Engineer: The target is a bacterial gamma-butyrobetaine hydroxylase-like N-terminal domain-containing protein.

Target sequence: MDHFPTKISANRTNRILTIEWDDGHVSQYPFGLLRAACPCASCRGGHEYMRSEPDEEVFEVNLPESPATRMKKLEAVGSYAITIEWEDGHHFGIFNWHYLRKLCPCEICRPSK

Starting antibody Fv, numbered sequentially along each chain: VH: QITLKESGPTLVKPTQTLTLTCTVSGFSLTEIDVHWIRQPPGKALEWLGVIRFNGKKAYNAAFMSRLTITKDNSKNQVVLTMNNMDPVDTATYYCARNQQYFSYIAYWGQGTLVTVSS VL: DIQMTQSPSSLSASVGDRVTITCKASQDVEEKLAWYQQKPGKAPKLLIYDALQRHTGVPDRFSGSGYGTDFTFTISSLQPEDIATYFCQQYLKVPFTFGQGTKLEIK

Co-folded model of the target and the binder:
Amino acid sequence: MDHFPTKISANRTNRILTIEWDDGHVSQYPFGLLRAACPCASCRGGHEYMRSEPDEEVFEVNLPESPATRMKKLEAVGSYAITIEWEDGHHFGIFNWHYLRKLCPCEICRPSK
Amino acid sequence: QITLKESGPTLVKPTQTLTLTCTVSGFSLTEIDVHWIRQPPGKALEWLGVIRFNGKKAYNAAFMSRLTITKDNSKNQVVLTMNNMDPVDTATYYCARNQQYFSYIAYWGQGTLVTVSS
Amino acid sequence: DIQMTQSPSSLSASVGDRVTITCKASQDVEEKLAWYQQKPGKAPKLLIYDALQRHTGVPDRFSGSGYGTDFTFTISSLQPEDIATYFCQQYLKVPFTFGQGTKLEIK
Repeated sequence: MDHFPTKISANRTNRILTIEWDDGHVSQYPFGLLRAACPCASCRGGHEYMRSEPDEEVFEVNLPESPATRMKKLEAVGSYAITIEWEDGHHFGIFNWHYLRKLCPCEICRPSK
Repeated sequence: QITLKESGPTLVKPTQTLTLTCTVSGFSLTEIDVHWIRQPPGKALEWLGVIRFNGKKAYNAAFMSRLTITKDNSKNQVVLTMNNMDPVDTATYYCARNQQYFSYIAYWGQGTLVTVSS
Repeated sequence: DIQMTQSPSSLSASVGDRVTITCKASQDVEEKLAWYQQKPGKAPKLLIYDALQRHTGVPDRFSGSGYGTDFTFTISSLQPEDIATYFCQQYLKVPFTFGQGTKLEIK
């Protein structure tokens, strides 16, 4: 079942992107996770090449605080995605709602073994 | 095209109740928060309150005792009611909406001047 | 409530000048600060959100900076059409609150 956001907010001090969803779920994404999971490989020609699901490896990467993980700009793309520009100039990833929901790192969405 | 338009009386006597209607088009009230803000002549803008996409409300405590915001999603209307008007309530009243998904106010109506005098 | 204080309250400058306006919050508002332009008889227009992001269609001569309690709005090269009142607004906590405004005039 596809879910849609009702509120999106970033906190640069805590380095967390928060998404509230239409089913009442709240996702909190560390900026390091978002950078590691950037769907850049699917950015050829815009959103039509977006990855459908994040690689499991992104959850094991602990990207440190750096210009590559400092959020500079956050914008909606139509009614289906967000794009993030990082302070190192990277801005090619389009994170659609399905991808973001699959990226939620919480125990409910991504249970431990 | 996103539009918001305030309508209602331009002259109100002290102690009377003000009712203003914000008519919206180009978006759904089930997805967007609508705020009421006023600007007394020559003074700063004052946030009055909000009715959110899901119907939840928040009011500025300074006006809470006499302020009600309601909406009808199917009619694309948001209604401000303010009781016991006083000459100090003379202001231009605006309705405004957030950028979808985000908290910041991005689009404003043209506003309507309401004068409170005997 | 979070009080927003702007400086200066009015400003006169020449075309091509760099213009700077400051906004101070009485409490930490993080990056949840917007800048608006309001021309006489018109509704406010959003220029900057999240302290430093230009809203769609806003010319790149407009910029913002700051975090927490101290914020700056800059017009890098003043144009004749920039005559307006400018004000900041915090949206971290309700009630949302506005600065008193800075009236900008061209010499």

Analyst: All structures here are modeled, so every effect on binding is a prediction rather than a measurement.

Engineer: With H: and L: marking the antibody's heavy and light chains, and target residues left unprefixed, what do L:E31V in CDR-L1 and L:Y49K in the framework do together?

Analyst: The variant comes out far behind the start in the prediction. L:E31 originally rests against R12, and L:Y49 grazes L74 and E75. No reliable binding arrangement emerges after the change. Removing an acid beside an arginine may hurt, but the two mutations' effects cannot be separated.

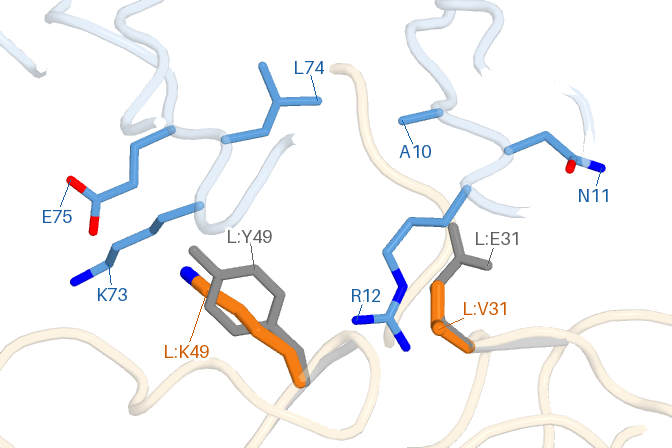
L:E31V and L:Y49K are overlaid on the earlier pose near R12, L74 and E75, with old side chains gray, new ones orange and target residues blue. Throughout, dashed lines are the polar contacts of just the one model drawn; only those that persist from model to model count as bonds in the text.

Engineer: What about H:F102Y in CDR-H3?

Analyst: Predicted affinity is much lower, so the start remains the running best. The phenylalanine lies against I8 and L74, whereas the tyrosine variant cannot be placed with confidence. That hydrophobic patch probably has trouble accommodating the added hydroxyl.

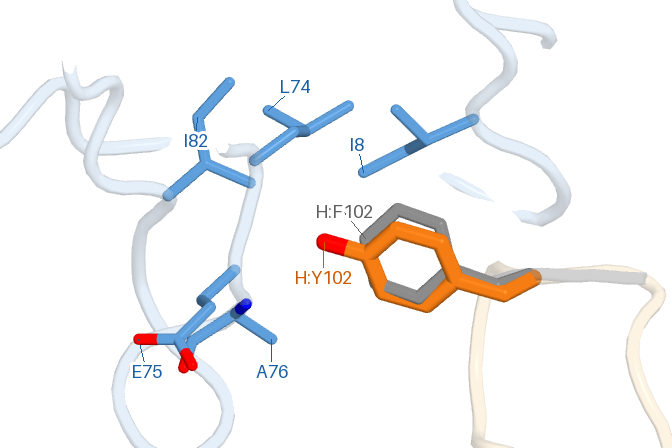
H:F102Y is overlaid on the earlier pose beside I8, L74 and I82.

Engineer: And its neighbor, H:Y101F?

Analyst: This comes out ahead in the prediction and becomes the running best. The tyrosine contacts P5, I8 and W97, with a backbone-to-backbone hydrogen bond to I8. Phenylalanine keeps all of that and adds F4, A76 and S79. Without the hydroxyl, the ring seems to settle more fully into a largely nonpolar pocket.

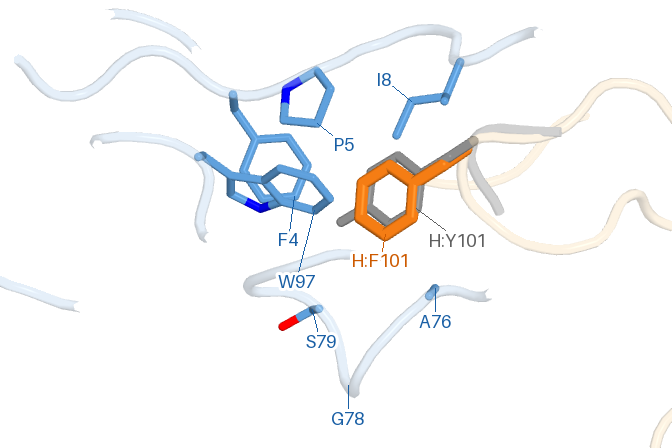
H:Y101F is shown among F4, P5, I8, A76, S79 and W97.

Engineer: How does L:Q53L in CDR-L2 fare?

Analyst: Predicted affinity is about the same, and the glutamine stays. It leans on K73, while leucine reaches both K72 and K73. Leucine can lie along a lysine's hydrocarbon stem, but the extra contact brings no evident benefit.

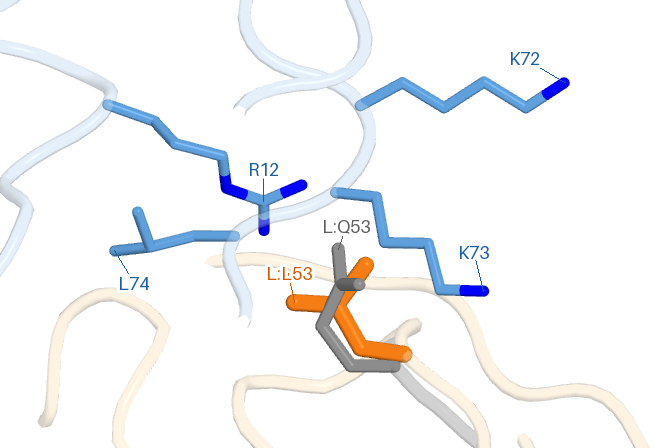
L:Q53L is shown with R12, K72, K73 and L74.

Engineer: What happens with L:K32Q in CDR-L1?

Analyst: Predicted affinity is higher, so it joins H:Y101F in the running best. Lysine hydrogen-bonds to S9 and the backbone of A10, while glutamine only brushes S9. Elsewhere, L:E31 gains contact with N11, and L:Q53 gains a hydrogen bond to the L74 backbone. Those gains may outweigh the lost bonds, and removing a positive charge in the neighborhood of R12 could also help.

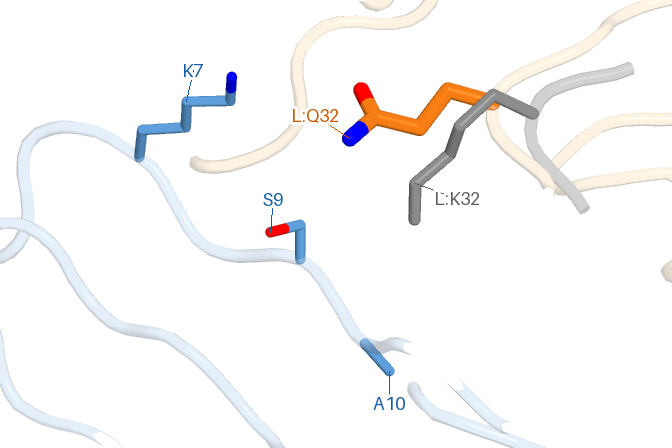
L:K32Q is shown beside K7, S9 and A10.

Engineer: Back in CDR-H3, what does H:F102G do?

Analyst: It falls far behind the running best in the prediction. Glycine removes the ring that covers I8 and L74, and no dependable complex emerges. Taken with the tyrosine result, this suggests that the site needs hydrophobic bulk without a polar tip.

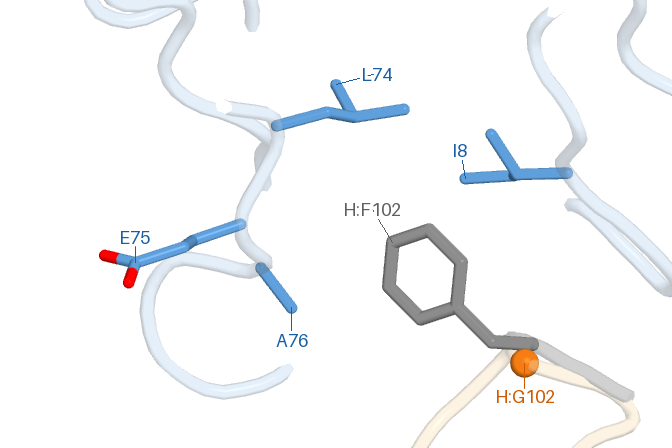
H:F102G is overlaid on the earlier pose near I8 and L74.

Engineer: And L:E31G?

Analyst: Predicted affinity is far lower. In the running best, the glutamate sits against N11 and R12, hydrogen-bonds to the R12 backbone and forms a salt bridge with its side chain. The glycine variant has no trustworthy placement. Losing that charged anchor is a likely cause, and a more flexible loop may add to the cost.

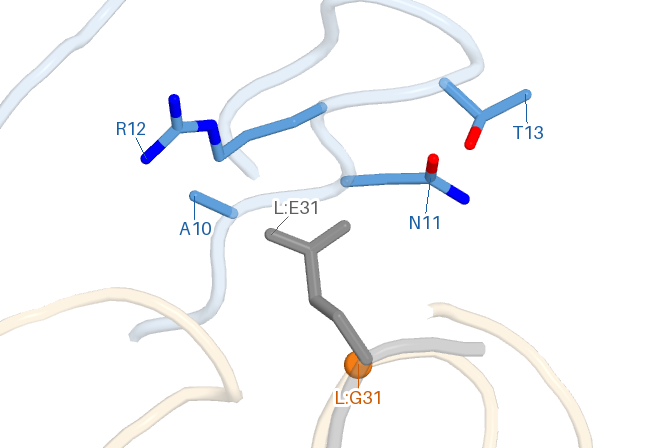
L:E31G is shown with A10, N11, R12 and T13.

Engineer: What about L:L92S in CDR-L3?

Analyst: That comes out behind in the prediction. Neither leucine nor serine touches the target consistently, so direct contacts do not explain it. Elsewhere, L:E30 gains a hydrogen bond to N11, L:E31 loses its N11 contact, and L:Q53 moves its hydrogen bond from the backbone of L74 to that of K72. The leucine may help position neighboring loops.

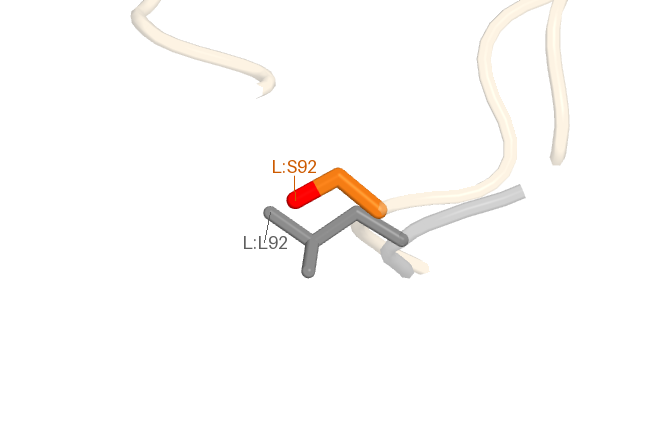
L:L92S is shown with no target residue close enough to draw.

Engineer: How does H:R52N in CDR-H2 compare?

Analyst: Its predicted affinity is lower than that of the running best. Arginine hydrogen-bonds to the T6 backbone, while asparagine makes no lasting target contact, probably because it is too short. L:Q53 again switches from the L74 backbone to that of K72.

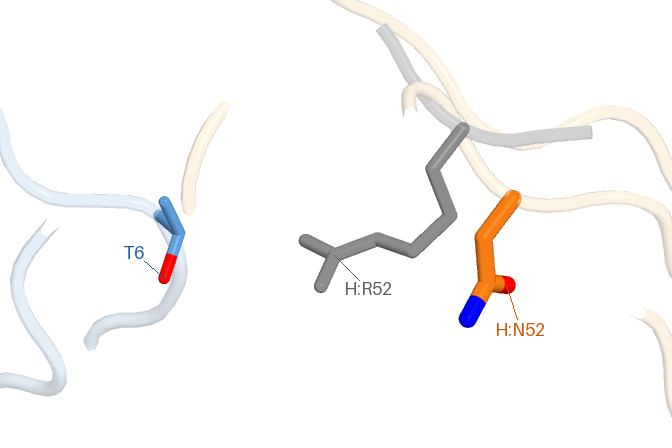
H:R52N is shown near T6.

Engineer: Suppose H:F101V is paired with L:L92E?

Analyst: The pair comes out behind in the prediction. Valine keeps the backbone bond to I8 and contacts I8 and W97, but loses F4, P5 and S79. L:E92 just grazes K7, where leucine has no stable contact. H:E31 picks up S79 and H:Q100 picks up A76, while L:Q53 lets go of K73 and L74. An underfilled pocket is a plausible cause, but replacing L:L92 with serine also lowers predicted affinity, so either mutation could contribute.

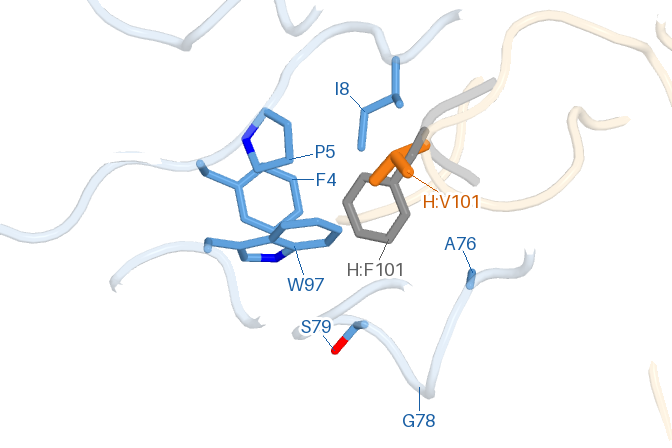
H:F101V is shown among F4, P5, I8, S79 and W97.

Engineer: What does H:S103G do in CDR-H3?

Analyst: It lowers predicted affinity. Serine lightly touches K7, and glycine lightly touches K7 and I8, which explains little. L:E30 gains a hydrogen bond to N11, while L:Q53 loses its bond to the L74 backbone. Glycine may loosen the loop that presents H:F101 and H:F102.

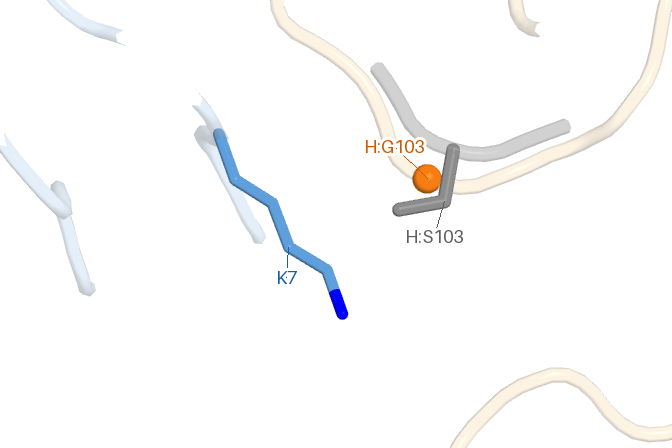
H:S103G is shown beside K7.

Engineer: And H:F53Y in CDR-H2 together with H:F102Y?

Analyst: The prediction puts that variant far behind. In the running best, H:F53 rests on T6 and H:F102 on I8 and L74, but with both tyrosines the binding arrangement is uncertain. H:F102Y alone already carries a large predicted penalty, so this says little about H:F53Y.

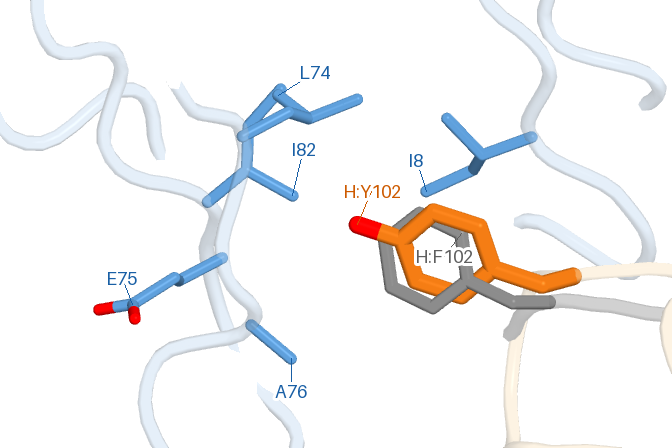
H:F102Y is shown with I8, L74, A76 and I82.

Engineer: What about L:L52D with L:Q53L in CDR-L2?

Analyst: Predicted affinity is much higher, and both mutations enter the running best. Beforehand, L:L52 only skims K72, while L:Q53 contacts K73 and bonds to the L74 backbone. Afterward, both positions engage R12: L:D52 forms a salt bridge and L:L53 lies against it. L:D50 also gains a backbone hydrogen bond to R12, and the framework residue L:Y67 gains contact with N11.

Arginine offers a charged tip and a hydrocarbon stem, so an acid and a leucine suit it well. L:Q53L alone is neutral in an earlier background, which points to the aspartate or to cooperation between the two, but no variant isolates L:L52D.

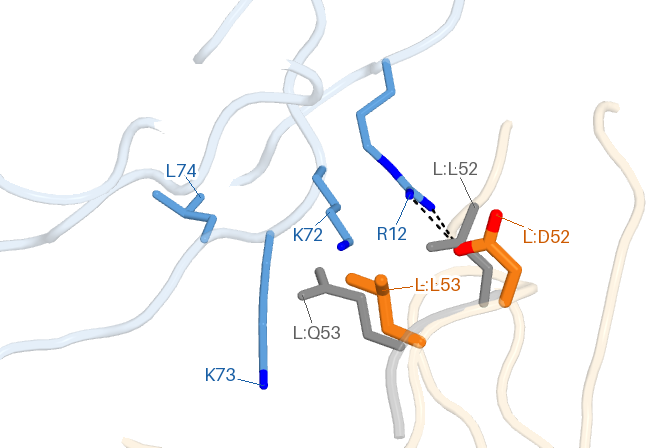
L:L52D and L:Q53L are shown with R12, K72, K73 and L74.

Engineer: How does H:K57T in CDR-H2 fare alongside H:F101Y?

Analyst: It comes out far behind the running best in the prediction. Neither H:K57 nor H:T57 holds a target contact. Tyrosine keeps most of the pocket contacts and adds a hydrogen bond to the S79 backbone, but loses F4. The bonds from H:R52 to the T6 backbone and from H:Q100 to S79 also disappear. The hydroxyl appears to cost more than its new bond returns, matching the earlier preference for phenylalanine, although H:K57T may share the blame.

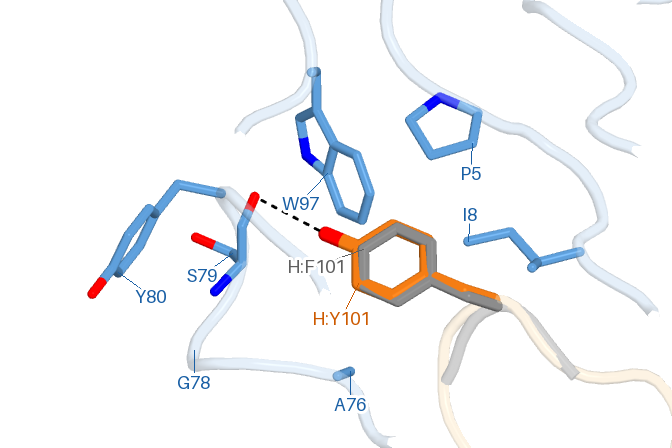
H:F101Y is shown among P5, I8, A76, S79 and W97.

Engineer: What happens with L:E31Q?

Analyst: Predicted affinity is lower. Glutamine still rests against R12, but gives up the salt bridge, the bond to the R12 backbone and the N11 contact. Since it is about the size of glutamate, charge probably matters here. The contact it retains may explain why the setback is milder than with glycine.

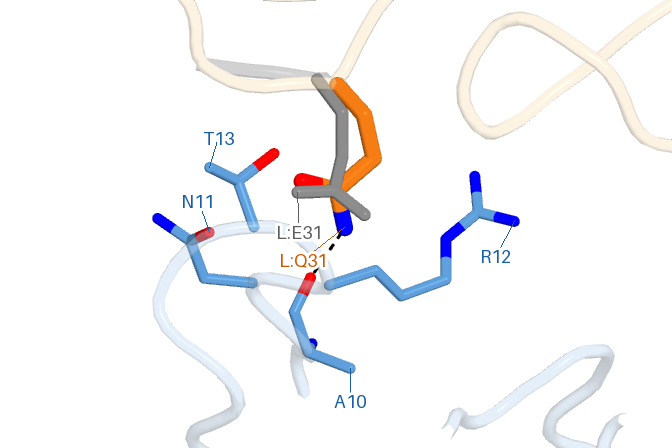
L:E31Q is shown beside N11, R12 and T13.

Engineer: And next door in CDR-L1, L:E30R?

Analyst: That lands far behind in the prediction. Glutamate only brushes N11, whereas arginine puts a positive charge close to K7. L:E31 gains a hydrogen bond to N11, L:Y49 gains one to the L74 backbone, and L:D50 meets S9. However, H:R52 loses its bond to T6, H:Q100 its bond to S79, and H:F101 its contact with F4. Repulsion from K7 may shift the antibody at the heavy chain's expense.

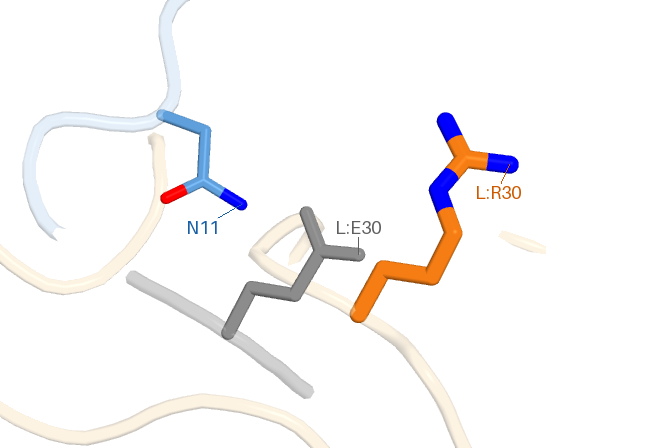
L:E30R is shown near N11.

Engineer: Which design is best overall?

Analyst: The one carrying H:Y101F, L:K32Q, L:L52D and L:Q53L. Its predicted affinity is far higher than that of the start, and its interface is modeled with confidence.

Its sequence is: VH: QITLKESGPTLVKPTQTLTLTCTVSGFSLTEIDVHWIRQPPGKALEWLGVIRFNGKKAYNAAFMSRLTITKDNSKNQVVLTMNNMDPVDTATYYCARNQQFFSYIAYWGQGTLVTVSS VL: DIQMTQSPSSLSASVGDRVTITCKASQDVEEQLAWYQQKPGKAPKLLIYDADLRHTGVPDRFSGSGYGTDFTFTISSLQPEDIATYFCQQYLKVPFTFGQGTKLEIK

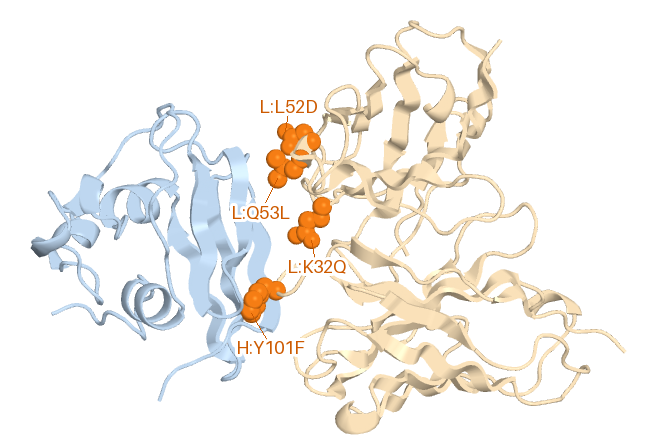
The whole final complex is shown with the target pale blue, the antibody pale orange and the side chains that differ from the start as orange spheres.

Engineer: So what does this target want from a binder?

Analyst: The predictions favor a hydrophobic anchor and an acidic one. In CDR-H3, H:F101 fills the pocket formed by F4, P5, I8, A76, S79 and W97 while bonding to the I8 backbone, and H:F102 covers I8 and L74. On the light chain, L:E31 and L:D52 form salt bridges with R12, supported by L:D50 and the nonpolar L:L53. Around these anchors, the long H:R52 and aromatic H:F53 engage T6, H:Q100 bonds to S79, and L:Y67 meets N11 and T13.

The predictions also favor neutral L:Q32 over lysine, and keeping L:L92 and H:S103 despite their scant contact. They argue against adding a hydroxyl to either CDR-H3 phenylalanine or shrinking those rings, against removing the charge of L:E31, and against placing a positive side chain near K7.